# Fitting an antibody to a stress-response A/B barrel protein

The surface this antibody Fv covers combines a helical stretch rich in charged side chains with neighbouring loops that offer prolines and exposed backbone. It belongs to a stress-response A/B barrel domain-containing protein from Mycosphaerellales. Every structure and binding outcome here is computed rather than measured.

Target: MPIQRSTCFKLKSPEDAQNMIDAYKTVEQTQQRVSVPLQRAETDSRTYTESEHSTQDGKPYILSVRAHRTLDDPRSQGYNFIANTTFANMEDVKYYDEHCEAHQKLKVFAKDKVAGPPLVLHVET

Starting design: VH: QVQLVQSGAEVKKPGSSVKVSCKASGYNLKAYAIHWVRQAPGQGLEWMGEIYALKGGGDYNQRFKGRVTITADESTSTAYMELSSLRSEDTAVYYCARDLSSDSWTIGIWGQGTLVTVSS VL: DIVMTQTPLSLSVTPGQPASISCRSSQSVDLSPGYSLLHWYLQKPGQSPQLLIYEGSYRASGVPDRFSGSGSGTDFTLKISRVEAEDVGVYYCMQSLEDPYTFGQGTKLEIK

The two are predicted to dock like this:
Amino acid sequence: MPIQRSTCFKLKSPEDAQNMIDAYKTVEQTQQRVSVPLQRAETDSRTYTESEHSTQDGKPYILSVRAHRTLDDPRSQGYNFIANTTFANMEDVKYYDEHCEAHQKLKVFAKDKVAGPPLVLHVET
Amino acid sequence: QVQLVQSGAEVKKPGSSVKVSCKASGYNLKAYAIHWVRQAPGQGLEWMGEIYALKGGGDYNQRFKGRVTITADESTSTAYMELSSLRSEDTAVYYCARDLSSDSWTIGIWGQGTLVTVSS
Amino acid sequence: DIVMTQTPLSLSVTPGQPASISCRSSQSVDLSPGYSLLHWYLQKPGQSPQLLIYEGSYRASGVPDRFSGSGSGTDFTLKISRVEAEDVGVYYCMQSLEDPYTFGQGTKLEIK
């Protein structure tokens, strides 16, 4: 079952919304799933090659990425930006959070633009 | 399992510097901030700053600006905290710690601590 | 900086009895209504701090349900419904809404 994720931010400045939209477009364009060789290398480097899931074999895994500024509504509690991402399963969500370089770069870019941690919601569809 | 393992205790003279290491395992260092928190003997906890490995520099508590440098080396999965111009009141246990989850602003996982003693 | 003030600073409790620790911040630590960036840690003797309660009221993994957190805005409470010998240590509140992150002074819990 696909997983839909909504990530809601409180951006400090409305001017940052377009920069955040562009950052999520970069995530969509550059995201890929690659192997995580460090854990294997630590446990058994003599029985298999590190290239079992090489970076050259990485491929897109996020089904869709959409990001928008929100309309004004007092019930939004200051959340003014939303990213909607769709994954095939929770394993890909875990990869997005733990290993996805595109997502890691976005988080660093966003750090100075947000007034708090995001609200993150997942649903099965 | 997630672990943060710190370098061993150090004895330093006033005016010198110390660099404490924090080796991360069981997760991707790039995905989480690493925080540094210190505790003087018999005292409370004091946040010194943080780093995301990809950012290239740390964010610091202004109380320590000019004396603290926090860095990370992705290739070795190790974060570092360097404190310069040491004084006797810098005697403390220094902890590294990681956020609870990749999007949280909650310190969740702590290293074992490194005692730094500054004495003449 | 947001100043975190704990009361009491020391607490002596008979085993099996409840305990309550107050944490007050110099300004609201709520990101939004119902969402507080206020956390509680326990430091047992000779150990690193460990997370007990995060975001006001959520128990960290492995934390017994005799621990509960409540409060909002500037006033927060950690309660232990029945204190056990393993609960001995120093309890800290911490806010993470604004840099620098700041801790309360600590509350030492002892068994009498």

Numbering runs sequentially along each chain. Binder residues are labelled heavy or light, and each mutant is built on the incumbent, the best design so far.

## Mutant 1: light S32A

Swapped into the starting design, light S32A is predicted to impair binding severely. The serine, in CDR-L1, only grazes target K10, Q77 and Y79, yet the mutant has no reliable placement on the target. Such faint contacts do not explain so large a loss. The starting design stays.

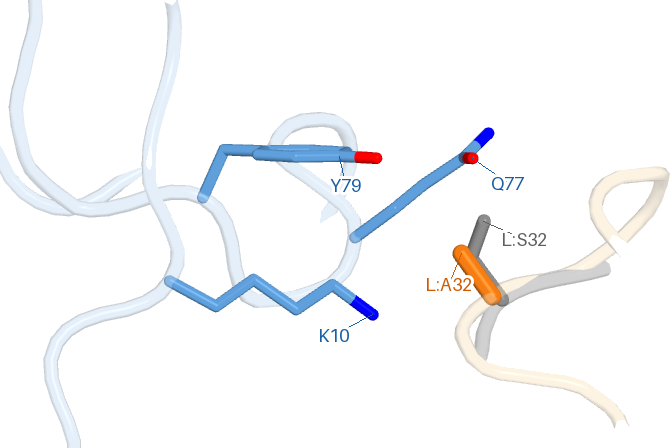
Light S32A is shown with the old side chain gray, the new one orange, and target K10, Q77 and Y79 blue. Throughout, dashed lines are the polar contacts of just the one model drawn; some don't hold up in repeat predictions, and the text doesn't count them.

## Mutant 2: heavy S102D and D103R

Heavy S102D with D103R is classed as sharply reducing predicted affinity. In CDR-H3, heavy S102 brushes target D97 and K107, while heavy D103 forms a salt bridge with target R5, rests against P118 and lies near the like-charged D97.

The mutant cannot be placed with confidence and is dropped. Its rearranged charges may be repelled by target K107 and R5, but neither swap is tested alone.

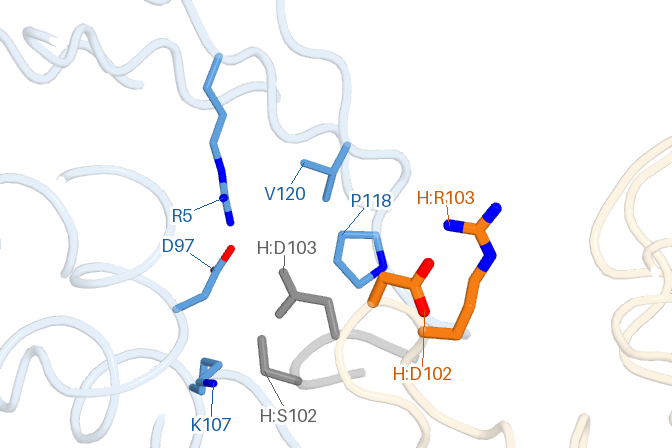
Heavy S102D and D103R are overlaid on the incumbent's pose beside target R5, D97, K107, P118 and V120.

## Mutant 3: light S32A and P33I

Modelled with the target, the light S32A and P33I variant seems a stronger binder. Light A32 now packs against target Q77, which the serine only skimmed. Light I33 keeps the proline's contact with that glutamine and adds a backbone hydrogen bond to it.

Replacing proline frees a backbone NH and relaxes the loop's geometry, which may permit a closer fit. Since light S32A fares badly alone, its effect evidently depends on its neighbour. Both swaps are carried forward.

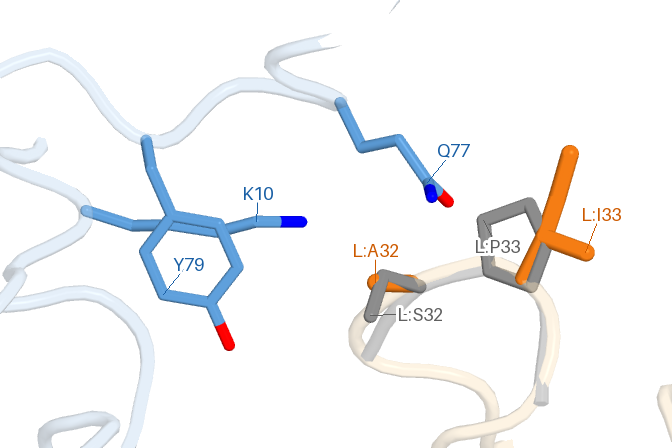
Light S32A and P33I appear with target K10, Q77 and Y79.

## Mutant 4: heavy E50W and light I33M

With heavy E50W and light I33M, predicted affinity sinks far below the incumbent's. Heavy E50, in CDR-H2, forms a salt bridge with target K111, whereas tryptophan merely packs against it. Light M33 keeps the backbone bond to target Q77 but loses the packing, and the binder shifts position. Losing the charge pair is a plausible cost, though either swap could be responsible. Neither is kept.

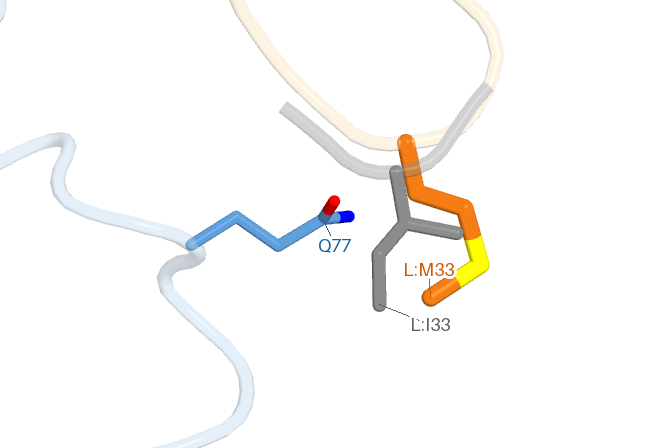
Light I33M appears beside target Q77.

## Mutant 5: heavy D103G

Introduced into the incumbent, heavy D103G greatly weakens computed binding. The aspartate at this stage lies against target K107 and P118, and with glycine no dependable binding arrangement emerges. Removing the side chain probably sacrifices that packing and loosens CDR-H3. The aspartate stays.

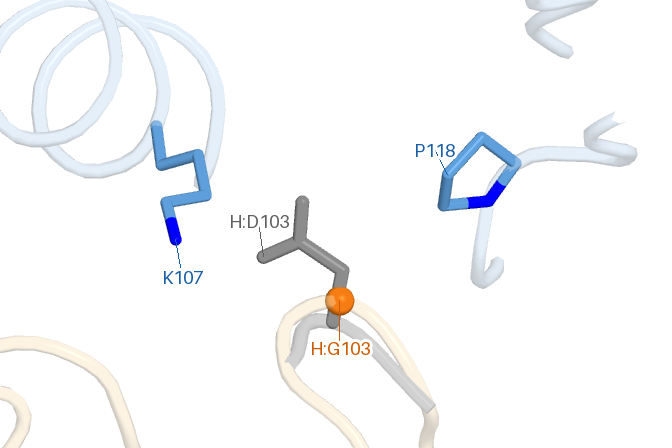
Heavy D103G is overlaid on the incumbent's pose beside target K107 and P118.

## Mutant 6: heavy A31S and light I33N

Heavy A31S with light I33N is predicted to be strongly affinity-reducing. Heavy A31, in CDR-H1, sits against target E98 and hydrogen-bonds through its backbone to target K107, while light I33 holds target Q77. The mutant finds no convincing placement and is discarded. Both swaps make a nonpolar contact polar, which may raise the cost of shedding water.

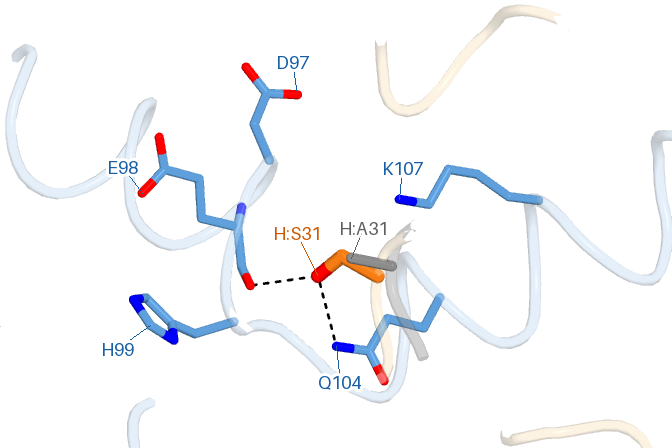
Heavy A31S is shown among target D97, E98, H99, Q104 and K107.

## Mutant 7: heavy S102T and light G34N

In the modelled complex, the heavy S102T and light G34N variant appears to bind more strongly. The incumbent's heavy S102 hydrogen-bonds to target K107, whereas threonine only brushes target D97, E98 and K107. Light position 34 makes no lasting target contact before or after.

The contacts do not account for the gain, although both new residues could restrict loop motion. The pair enters the incumbent.

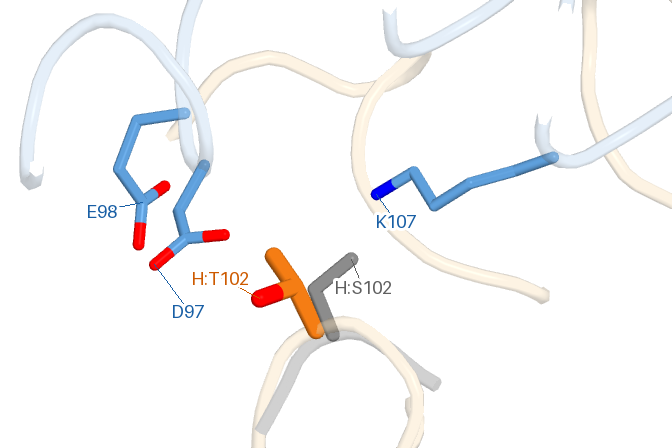
Heavy S102T appears with target D97, E98 and K107.

## Mutant 8: heavy W105V

The heavy W105V variant's expected affinity falls below the incumbent's. The CDR-H3 tryptophan spans target V114, A115, G116 and P117, but valine reaches only P117. Heavy A31 also loses its backbone bond to target K107, while heavy L54 and T102 gain packing against target V108 and D97, respectively. A broad ring probably covers this loop of small residues better, and the tryptophan is retained.

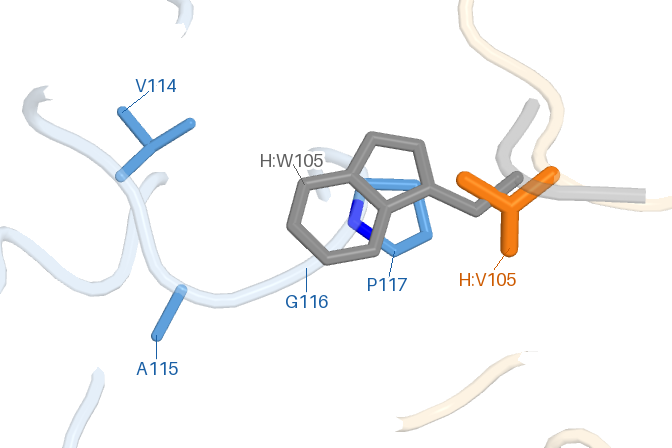
Heavy W105V is shown beside target V114, A115, G116 and P117.

## Mutant 9: heavy A31V and light L37I

Swapped into the incumbent, heavy A31V and light L37I severely impair predicted binding. Heavy A31 contacts target E98 and K107, and light L37, in CDR-L1, leans on target P117. The mutant's placement is uncertain. Both replacements branch close to the backbone and may crowd snug sites, but their effects cannot be separated. Both are dropped.

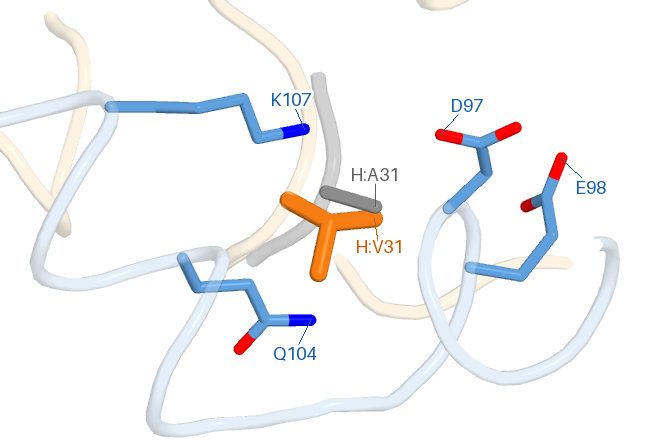
Heavy A31V is overlaid on the incumbent's pose beside target D97, E98, Q104 and K107.

## Mutant 10: light I33N

Light I33N alone is classed as lowering computed affinity. Asparagine preserves the packing and backbone bond with target Q77 and adds another hydrogen bond to it, but heavy A31 loses its bond to target K107. An added hydrogen bond may earn little when it replaces bonds to water. Isoleucine remains.

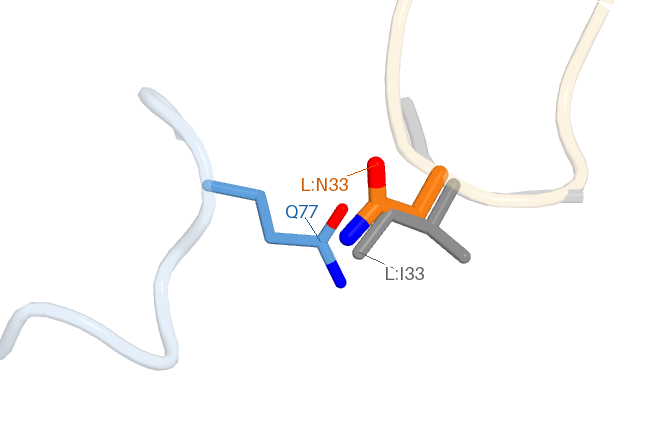
Light I33N appears beside target Q77.

## Mutant 11: light Y35R

Modelled on the target, the light Y35R variant looks a stronger binder. The CDR-L1 tyrosine scarcely reaches target Y79 and P117, whereas arginine hydrogen-bonds to target Y79 and the backbone of P117 and P118. Elsewhere, heavy T102 gains packing against target D97 and a hydrogen bond to K107, and heavy D103 no longer sits close to the like charge of target D97.

Arginine's long reach and several donor groups probably suit a proline pair, whose backbone can only accept hydrogen bonds. The swap is carried forward.

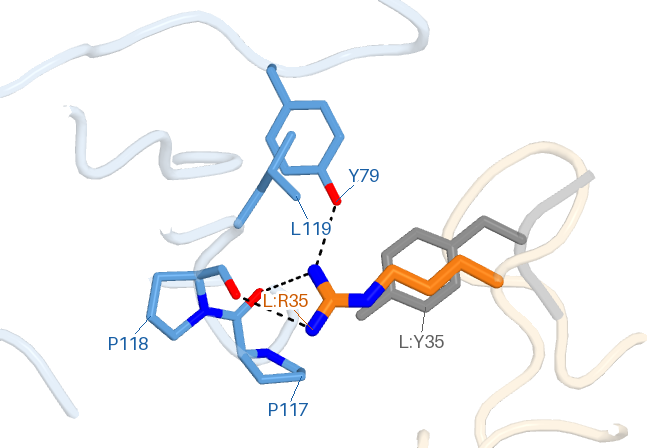
Light Y35R is shown with target Y79, P117, P118 and L119.

## Mutant 12: heavy A31T and S104W

With heavy A31T and S104W, predicted affinity drops below the incumbent's. Heavy T31 touches target E98 and Q104 but lacks alanine's backbone bond to target K107. Heavy S104, in CDR-H3, grazes target P117, while its replacement lies against target K107 and K111.

Other contacts rearrange. Heavy Y52 moves from target K111 to V108, heavy T102 trades packing on target D97 for a backbone bond to K107, heavy D103 leaves target K107, and light R35 gains packing on target P117. The added bulk seems to displace useful contacts, and neither swap is kept.

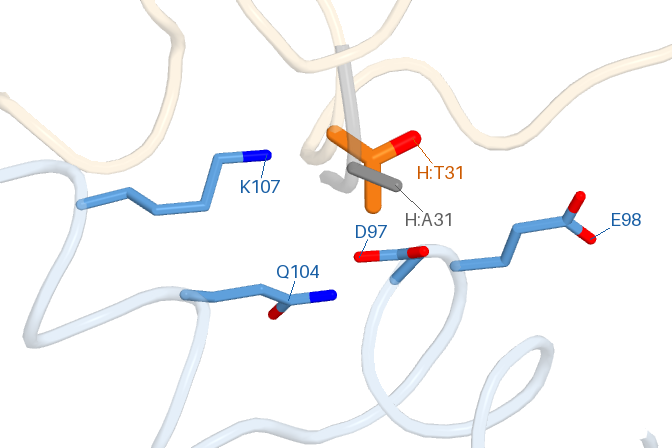
Heavy A31T appears among target D97, E98, Q104 and K107.

## Mutant 13: heavy K55W and W105D

Placed in the incumbent, heavy K55W and W105D greatly impair modelled binding. Heavy K55, in CDR-H2, rests on target V108, and heavy W105 covers target A115, G116 and P117. The mutant yields no trustworthy complex and is set aside. A small, charged aspartate probably suits that nonpolar patch poorly, though the new tryptophan may also contribute.

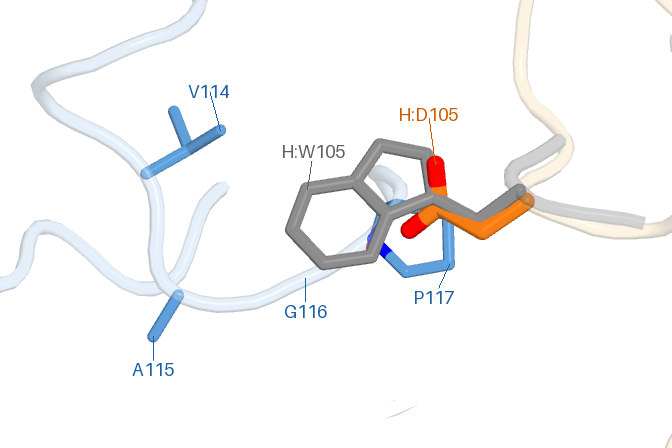
Heavy W105D is overlaid on the incumbent's pose beside target V114, A115, G116 and P117.

## Mutant 14: heavy L54N and light L31Q

Heavy L54N with light L31Q is predicted to be affinity-reducing. Heavy L54, in CDR-H2, packs against target Q104 and K105, whereas asparagine only skims Q104 and V108. Light Q31 keeps leucine's contacts with target K10, G116 and P117 and adds a hydrogen bond to the P117 backbone.

Heavy N28 and Y32 gain contacts with target H99 and E98, respectively, but heavy A31 loses its bond to target K107. The losses apparently outweigh the gains, and the incumbent stands.

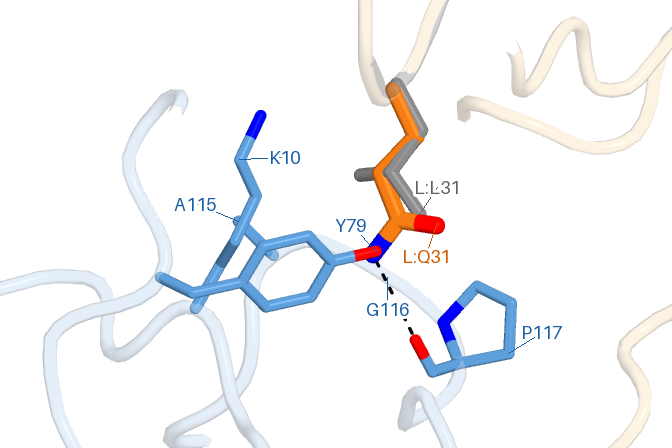
Light L31Q is shown with target K10, Y79, A115, G116 and P117.

## What this target wants from a binder

The best design is mutant 11, carrying heavy S102T and light S32A, P33I, G34N and Y35R. Its predicted binding is far better than the starting design's, and its interface is modelled with confidence.

Final design: VH: QVQLVQSGAEVKKPGSSVKVSCKASGYNLKAYAIHWVRQAPGQGLEWMGEIYALKGGGDYNQRFKGRVTITADESTSTAYMELSSLRSEDTAVYYCARDLSTDSWTIGIWGQGTLVTVSS VL: DIVMTQTPLSLSVTPGQPASISCRSSQSVDLAINRSLLHWYLQKPGQSPQLLIYEGSYRASGVPDRFSGSGSGTDFTLKISRVEAEDVGVYYCMQSLEDPYTFGQGTKLEIK

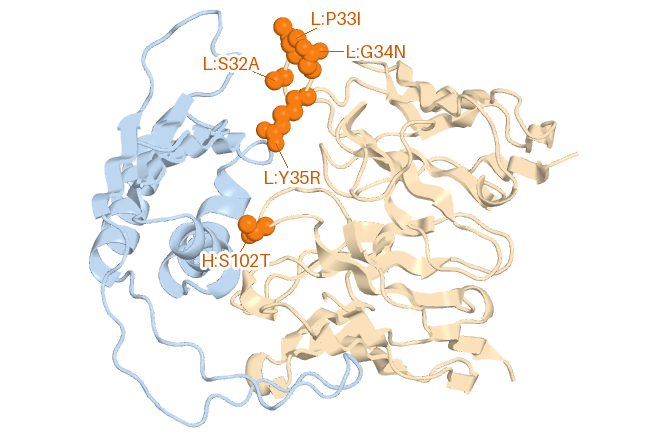
The final complex shows the target in pale blue, the binder in pale orange, and side chains that differ from the start as orange spheres.

Along the target's helical stretch, the predictions favor complementary charges and close packing. Heavy E50 pairs with target K111, heavy K30 pairs with target E101, and heavy Y52, L54 and K55 supply packing. Heavy T102 and D103 both meet target K107. So does the small heavy A31, whose backbone bond is lost in several mutants with weaker predicted binding.

On the target's loops, they favor a broad aromatic at heavy 105 and leucines at light 31 and 37 around target P117. Light A32 and I33 together suit target Q77, and light R35 supplies hydrogen bonds to target Y79 and the proline pair.

The predictions argue against shrinking heavy D103 or W105, placing asparagine at light 33, or introducing light A32 while light P33 remains. Enlarging heavy A31 and removing the charge of heavy E50 also look unfavorable, though that evidence comes only from paired swaps.